The target is a toxin from Gammaproteobacteria, or possibly one domain of it. Its binding site combines a strand near the N terminus with a helix bearing both charged and hydrophobic side chains.

Target sequence: MVNKAYTYSKLAAQDLIDIYLYTAQTWGQKQADIYDTVLERAVILLADSSSLGRTCDDIKTGYRRFEHEHHIIFYRKREKDIFIIRILHKSMDIQQHILS

The binder is a nanobody that starts as: QVQLQESGGGLVQAGGSLRLSCAASGRSLSNDIMGWYRQAPGKERELVATISGSGITDYADSVRGRFTIARDNAKNTVYLQMNSLNPEDTAVYYCNAYVRNYELLSKDRYWGQGTQVTVSS

Predicted starting complex, target first:
């Protein structure tokens, strides 16, 4: 069986790069590899069970959020996959960064 | 285009060991996350173990310390070593992979056909 599981927006893909680089510079490459894996495993969990995230229609209709470790994964459900909108640090101003 | 084929399942007595193999074909999966799920009769499919492209492993609590996931990138193969088996490990075990699609910024999910593991008391 072959299906798309999850798709990253261009901004979410960049978020992952930024998280990796910050983590590597702060705690070293091994910790960056670990945390990158932790985040991808969270995305896989959401692809397997797309209703786990809380709805956040107050930000935008159809958006869901899932907090994992130090980040919040913003996504929406699609017919055959989930679409990852952003992966933002939980301390960020969410409205400002999602709209940018 | 990616195909996953499990092997190594069978009947084993409680306390015994089995090693499952999952051979991938179609393309190299050395940079992709791979793993094992299992499904017992009447239960939902559950994650057992994953291994990332960088070699980071993770396990379900029910198997931690007893099962070991490993990969051999030269053979495009992932293994699940299962020790100290008990009857509650009886299930169909499925290999899976999340394979990068560079054109679409997406990961495609692939499943094997499954291999039966039966642990007798």
């Amino acid at each position: 069986m072959v299906n798309k599981a999850y798709t990253y927006s261009k901004l979410a893909a960049q978020d992952l790069i930024d998280i990796y680089l910050y983590t590597a510079q702060t705690w070293g490459q091994k910790q960056a590899d670990i945390y990158d894996t932790v985040l991808e495993r969270a995305v896989i969990l959401l692809a397997d069970s797309s209703s786990l995230g809380r709805t956040c229609d107050d930000i935008k209709t159809g958006y869901r959020r899932f907090e994992h470790e130090h980040h919040i994964i913003f996504y929406r459900k699609r017919e055959k996959d989930i679409f990852i909108i952003r992966i933002l640090h939980k301390s960020m101003d969410i409205q400002q960064h999602i709209l940018s | 285009q990616v195909q996953l084929q499990e092997s190594g399942g069978g009947l084993v007595q409680a306390g015994g060991s089995l090693r499952l193999s999952c051979a991938a074909s179609g393309r190299s999966l050395s940079n992709d996350i791979m793993g094992w799920y299992r499904q017992a009769p009447g239960k939902e499919r559950e994650l057992v173990a994953t291994i990332s492209g960088s070699g980071i492993t993770d396990y379900a609590d029910s198997v931690r310390g007893r099962f070991t996931i490993a990969r051999d990138n030269a053979k495009n193969t992932v293994y699940l070593q299962m020790n100290s088996l008990n009857p509650e490990d009886t299930a169909v075990y499925y290999c899976n992979a999340y394979v990068r699609n560079y054109e679409l910024l997406s990961k495609d999910r692939y499943w094997g056909q499954g291999t039966q593991v039966t642990v007798s008391s």

All structures and binding outcomes here are computed predictions, untested by experiment. Each round alters the incumbent, the best binder so far, and its changes are dropped unless they improve on it.

## Round 1: Asp108

Aspartate 108, in the binder's CDR3 loop, changes to arginine. The aspartate only grazes target Asn3, Lys4 and Ala5. Predicted affinity stands far below the incumbent's, and no reliable pose emerges. Repulsion from target Lys4 may contribute.

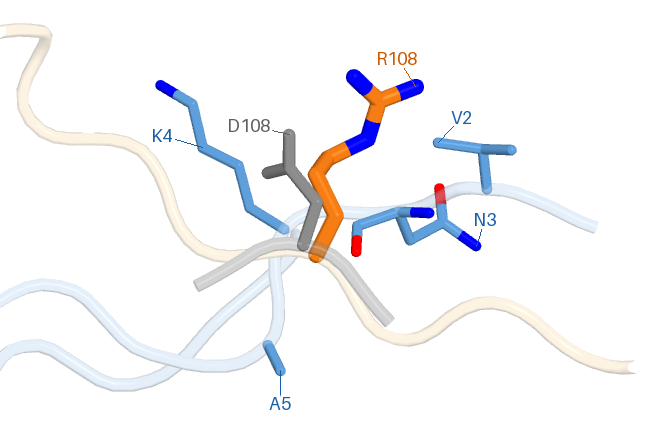
Aspartate 108 (gray) to arginine (orange), overlaid on the incumbent's pose beside target Asn3, Lys4 and Ala5 (blue). These views use one predicted model apiece and draw its polar contacts as dashes; the text goes by what most predictions agree on, which may be fewer bonds.

## Round 2: Ser52, Tyr98, Asp108, Tyr110

Serine 52 changes to alanine, tyrosine 98 to asparagine, aspartate 108 to tyrosine and tyrosine 110 to glutamine. Ser52 hydrogen-bonds to target Thr37, and Tyr98 to target Asp48; the others make little or no contact. The variant is predicted to engage less strongly. Both hydrogen bonds vanish, a plausible cost, though the changes' effects are entangled.

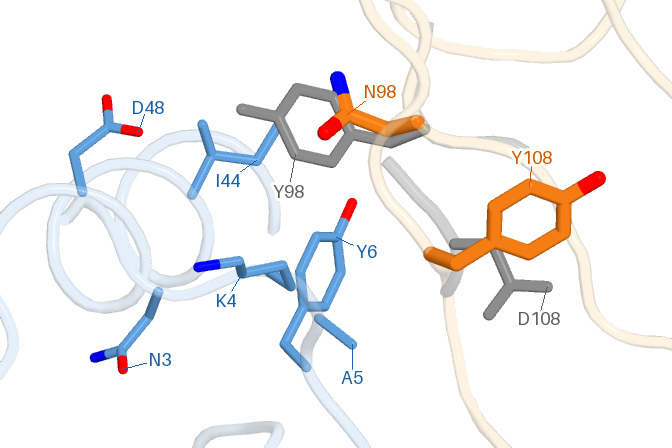
Tyrosine 98 to asparagine and aspartate 108 to tyrosine, near target Ala5, Ile44 and Asp48.

## Round 3: Lys107

Lysine 107 changes to leucine. The lysine pairs its backbone with target Ala5 and Tyr6, rests against Tyr6 and forms a salt bridge with target Glu40. Leucine severely compromises modeled affinity, leaving no dependable pose. Lost charge and an awkward branched shape may both matter.

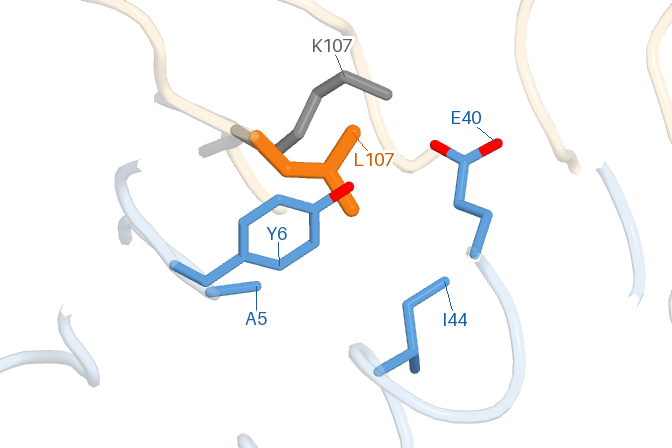
Lysine 107 to leucine, near target Tyr6 and Glu40.

## Round 4: Leu105

Leucine 105 changes to glycine. The leucine lies against target Tyr8 and Lys10 and shares a backbone hydrogen bond with Tyr8. Computed binding is weaker. Glycine merely brushes target Thr7 and Tyr8, suggesting that a side chain helps seat this stretch.

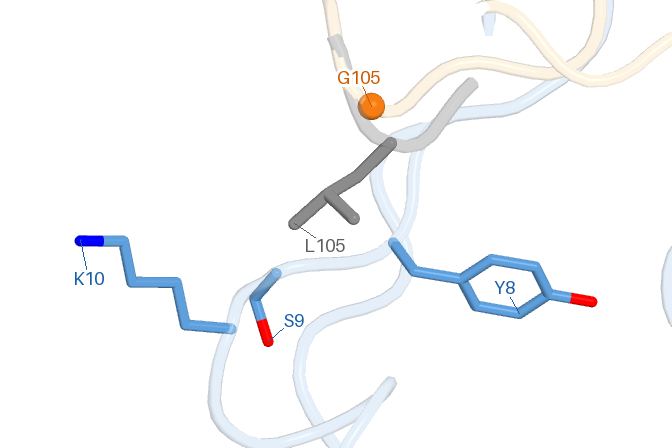
Leucine 105 to glycine, near target Tyr8 and Lys10.

## Round 5: Asp58

Aspartate 58, in CDR2, changes to threonine. The aspartate forms a salt bridge with target Arg41. The change is expected to disfavor complex formation strongly. No convincing pose remains, perhaps because neutral threonine cannot balance the arginine's charge.

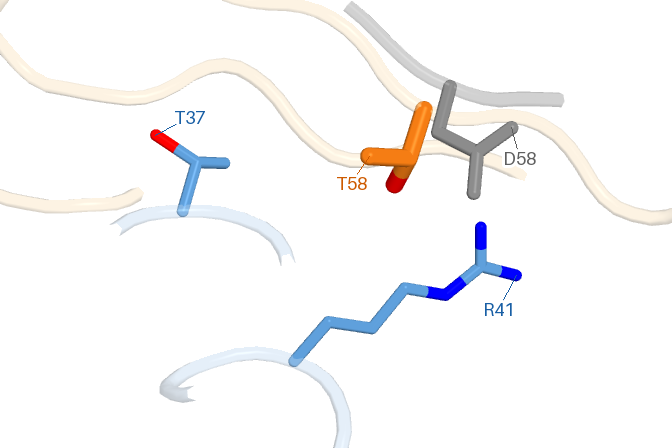
Aspartate 58 to threonine, near target Thr37 and Arg41.

## Round 6: Tyr98

Tyrosine 98 changes to methionine. The tyrosine contacts target Ala5, Tyr6 and Ile44 and hydrogen-bonds to Asp48. The modeled complex suggests essentially unchanged binding, so the incumbent stays. Methionine still touches target Ala5 and Ile44, while binder Tyr37 settles against target Asp48. Hydrophobic coverage seems more important here than the hydroxyl.

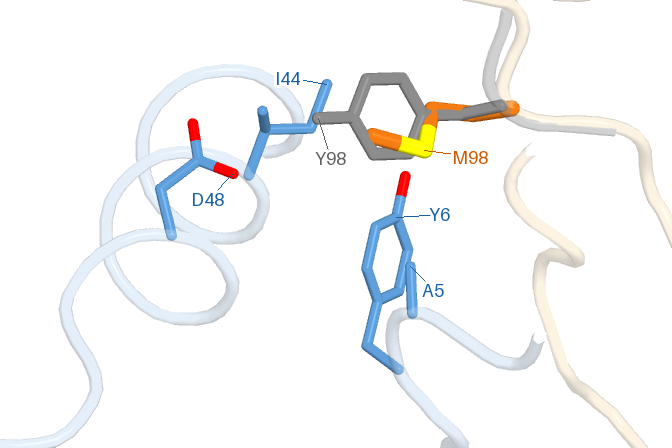
Tyrosine 98 to methionine, near target Ala5, Ile44 and Asp48.

## Round 7: Asp58

Aspartate 58, the charge partner of target Arg41, changes to tyrosine. Predicted affinity falls far below the incumbent's. The ring touches Arg41, but the salt bridge is gone, as is binder Ser52's hydrogen bond to target Thr37. Contact apparently cannot replace charge.

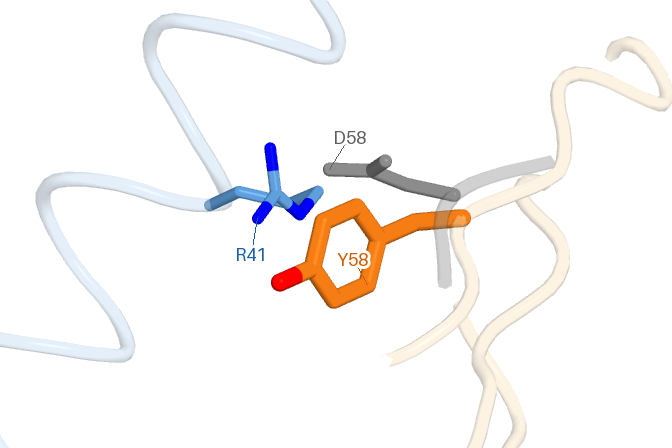
Aspartate 58 to tyrosine, beside target Arg41.

## Round 8: Tyr110

Tyrosine 110, which has no lasting target contact, changes to glycine. The modeled variant engages less strongly. Glycine makes no lasting contact either, so contacts do not explain the result.

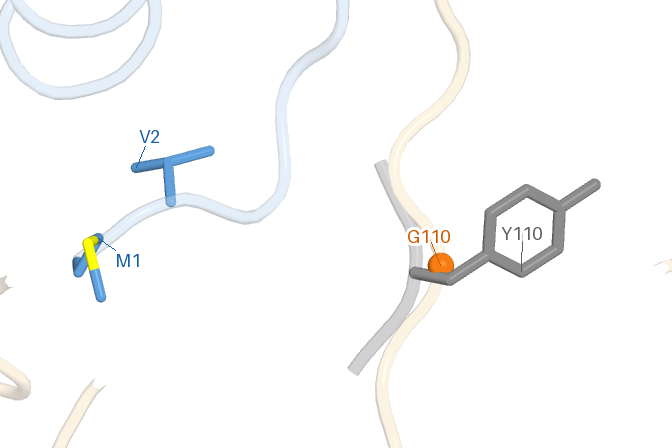
Tyrosine 110 to glycine, with target Met1 and Val2.

## Round 9: Arg109

Arginine 109 changes to aspartate. The arginine meets the target through a backbone hydrogen bond to Asn3, contact with Ala5 and a salt bridge to Asp48. Aspartate badly compromises predicted affinity, and no trustworthy pose results. The reversed charge probably repels Asp48.

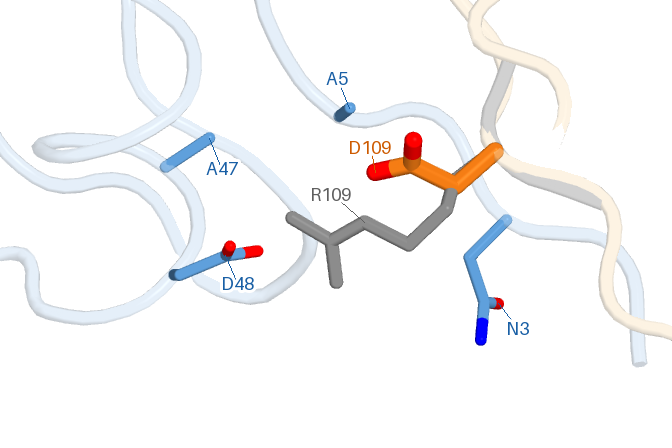
Arginine 109 to aspartate, overlaid on the incumbent's pose near target Asn3 and Asp48.

## Round 10: Lys107

Lysine 107, salt-bridged to target Glu40, changes to methionine. The computation gives weaker binding. Backbone pairing survives, and binder Arg100 takes over the salt bridge, but binder Ser52 loses its hydrogen bond and Tyr98 leaves target Tyr6. Unbranched methionine may mimic lysine better than leucine does.

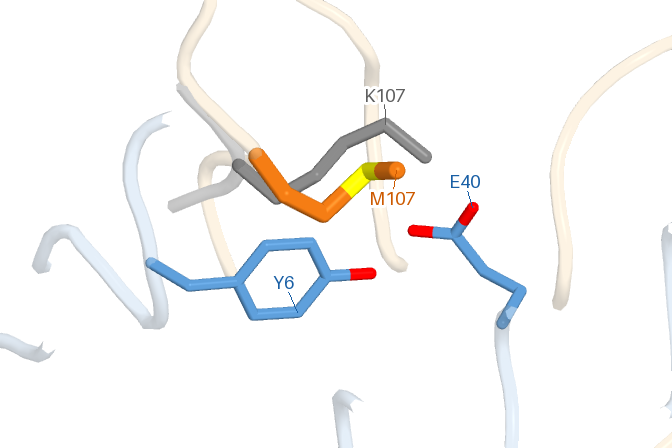
Lysine 107 to methionine, near target Tyr6 and Glu40.

## Round 11: Ser52

Serine 52, hydrogen-bonded to target Thr37, changes to alanine, this time alone. This likely disfavors complex formation. Alanine still touches Thr37, which points to the missing hydroxyl as the cost.

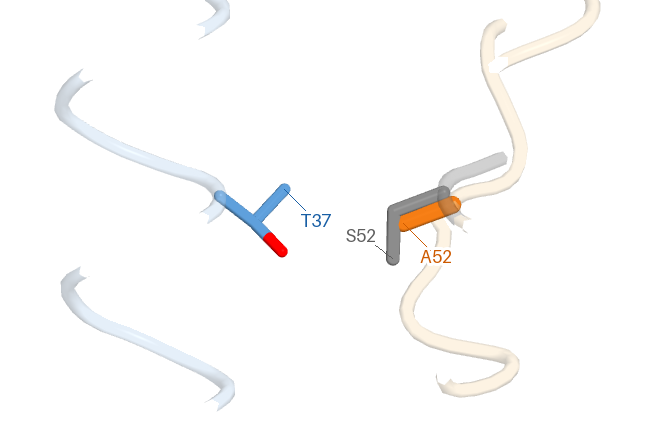
Serine 52 to alanine, beside target Thr37.

## Round 12: Leu105

Leucine 105, which leans on target Tyr8 and Lys10, changes to serine. The model suggests looser binding. Serine keeps the backbone hydrogen bond but loses the packing. Together with glycine, it argues for hydrophobic bulk here.

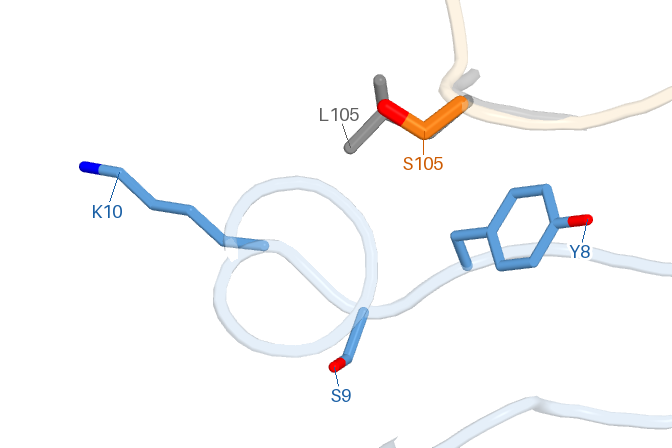
Leucine 105 to serine, near target Tyr8 and Lys10.

## Round 13: Thr50, Ile56, Tyr98, Tyr110

Threonine 50 changes to glycine, isoleucine 56 to leucine, tyrosine 98 to aspartate and tyrosine 110 to phenylalanine. Thr50 skims target Arg41, Ile56 covers target Ile34 and Thr37, Tyr98 spans strand and helix, and Tyr110 has no steady partner. Predicted affinity stands far below the incumbent's, with no reliable pose. Placing an acid near target Ile44 and Asp48 is one possible cause, but it is not isolated.

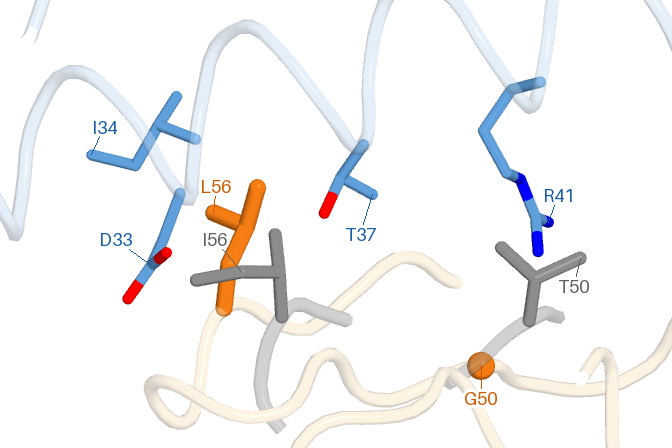
Isoleucine 56 to leucine and threonine 50 to glycine, near target Ile34, Thr37 and Arg41.

## Round 14: Ser54, Ile56, Leu104, Arg109

Serine 54 changes to isoleucine, isoleucine 56 to serine, leucine 104 to valine and arginine 109 to lysine. Ser54 touches target Asp33, Ile56 sits on the helix, Leu104 grazes the strand and Arg109 pairs with target Asp48. The variant is predicted to engage less strongly. Ser56 trades its packing for hydrogen bonds to target Arg41, Lys109 keeps the salt bridge but leaves target Ala5, and binder Ser52 loses its hydrogen bond. Together, the losses may outweigh the new bonds.

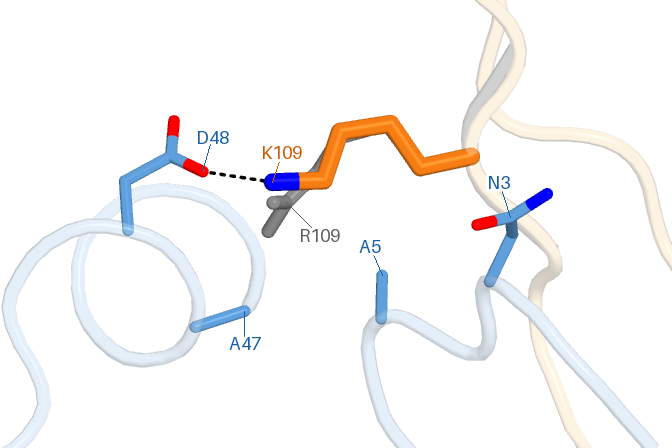
Arginine 109 to lysine, near target Asn3, Ala5 and Asp48.

## Round 15: Tyr98

Tyrosine 98, which covers target Ala5, Tyr6 and Ile44, changes to lysine. Modeled affinity is severely compromised, and the pose becomes uncertain. This hydrophobic patch seems to reject charge, even with target Asp48 nearby.

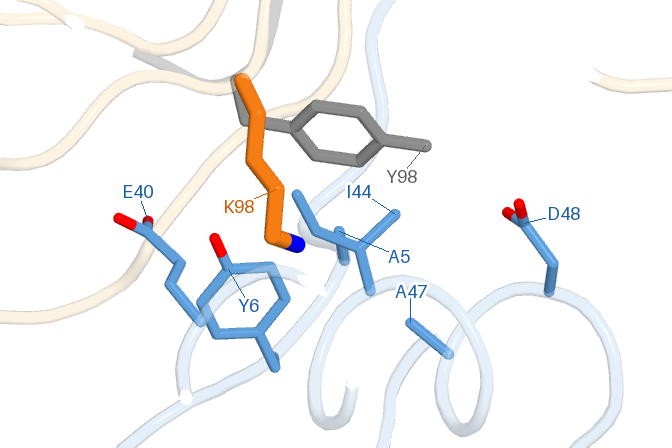
Tyrosine 98 to lysine, overlaid on the incumbent's pose near target Ala5, Ile44 and Asp48.

## Round 16: Ser54

Serine 54, resting on target Asp33, changes to proline. Computed binding is tighter, and this variant becomes the incumbent. Proline touches the same residue, so contacts do not explain the gain; its ring may steady CDR2 or simply fit better.

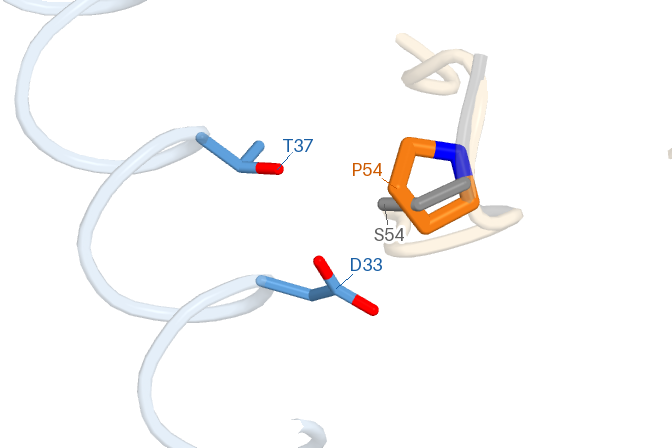
Serine 54 to proline, near target Asp33 and Thr37.

## Round 17: Ile33

Isoleucine 33, in the binder's CDR1, changes to phenylalanine. The isoleucine contacts target Ile44. The change likely favors complex formation and joins Pro54 in the incumbent. The ring reaches target Glu40 and Arg41 as well as Ile44. This broader coverage apparently outweighs the loss of hydrogen bonds from binder Tyr37 to target Asp48 and from the binder's Thr50 backbone to target Arg41.

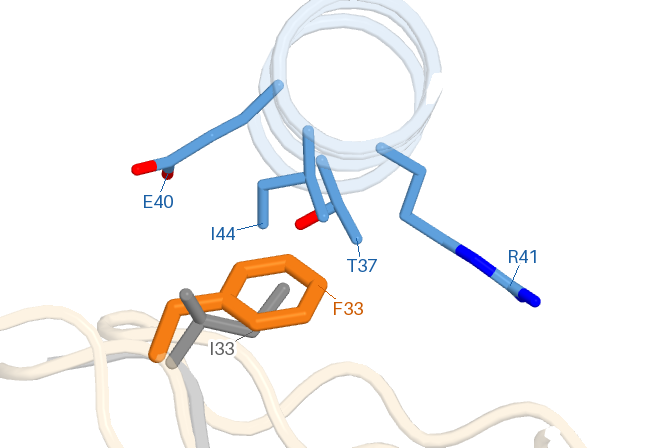
Isoleucine 33 to phenylalanine, near target Glu40, Arg41 and Ile44.

## Round 18: Leu29, Arg100, Leu104, Lys107

Leucine 29 changes to isoleucine, arginine 100 to tyrosine, leucine 104 to glutamate and lysine 107 to glycine. Leu29 and Arg100 lack steady contacts, Leu104 grazes target Lys4 and Thr7, and Lys107 pairs with target Glu40. The modeled complex suggests tighter binding, and all four changes carry forward.

Tyr100 lies against target Tyr8, Glu104 forms a salt bridge with target Lys4, and Ile29 stays uninvolved. Gly107 gives up the salt bridge but preserves backbone pairing. Binder Tyr37 regains its hydrogen bond and Leu105 reaches target Ala13, while Tyr98 leaves target Tyr6. The new contacts may compensate for the lysine, though no single change can be credited.

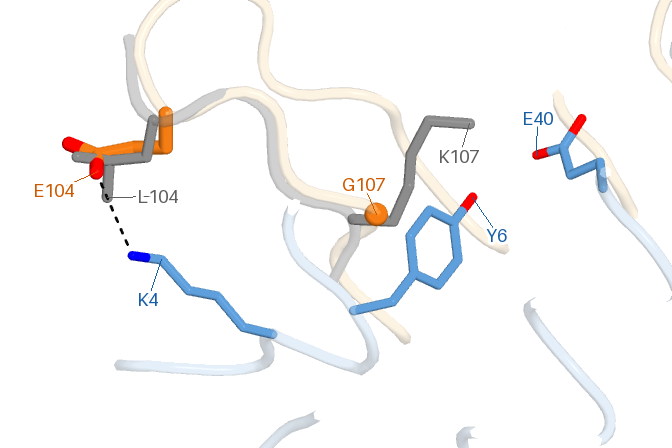
Lysine 107 to glycine and leucine 104 to glutamate, near target Lys4, Tyr6 and Glu40.

## Round 19: Pro54

Proline 54, against target Asp33, changes to valine. Predicted affinity stands about level with the incumbent's, so proline stays. Valine keeps the contact, suggesting that compact nonpolar bulk matters more than proline's rigidity.

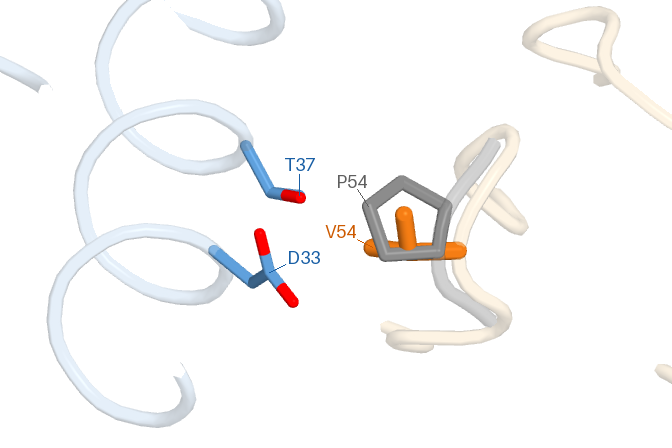
Proline 54 to valine, near target Asp33 and Thr37.

## The resulting design

The best design combines the changes from rounds 16, 17 and 18 and is predicted to bind far better than the starting nanobody.

Its sequence: QVQLQESGGGLVQAGGSLRLSCAASGRSISNDFMGWYRQAPGKERELVATISGPGITDYADSVRGRFTIARDNAKNTVYLQMNSLNPEDTAVYYCNAYVYNYEELSGDRYWGQGTQVTVSS

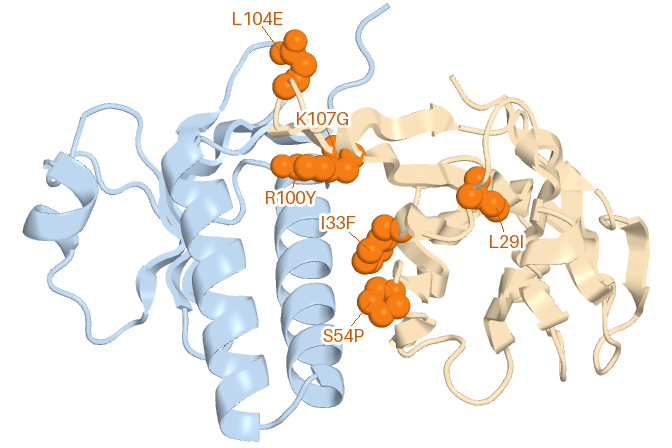
The final complex, with the target pale blue, the binder pale orange and the changed side chains as orange spheres.

## What this target wants

Along the target strand, the predictions favor backbone pairing through binder positions 105, 107 and 109, supported by hydrophobic Leu105 and a positive residue at 109 facing target Asp48. Binder position 98 suits a large, uncharged side chain, tyrosine or methionine, over target Ala5 and Ile44. Binder Ile29, Tyr100, Glu104 and Gly107 are favored as a set.

Along the helix, the predictions favor a binder with an aromatic ring at 33, a hydroxyl at 52 for target Thr37, a compact nonpolar residue at 54 and aspartate at 58 for target Arg41.

They disfavor neutralizing binder position 58, reversing the charge at 108 or 109, putting charge at 98, shrinking 105 or 110, and swapping Lys107 alone for a hydrophobic residue.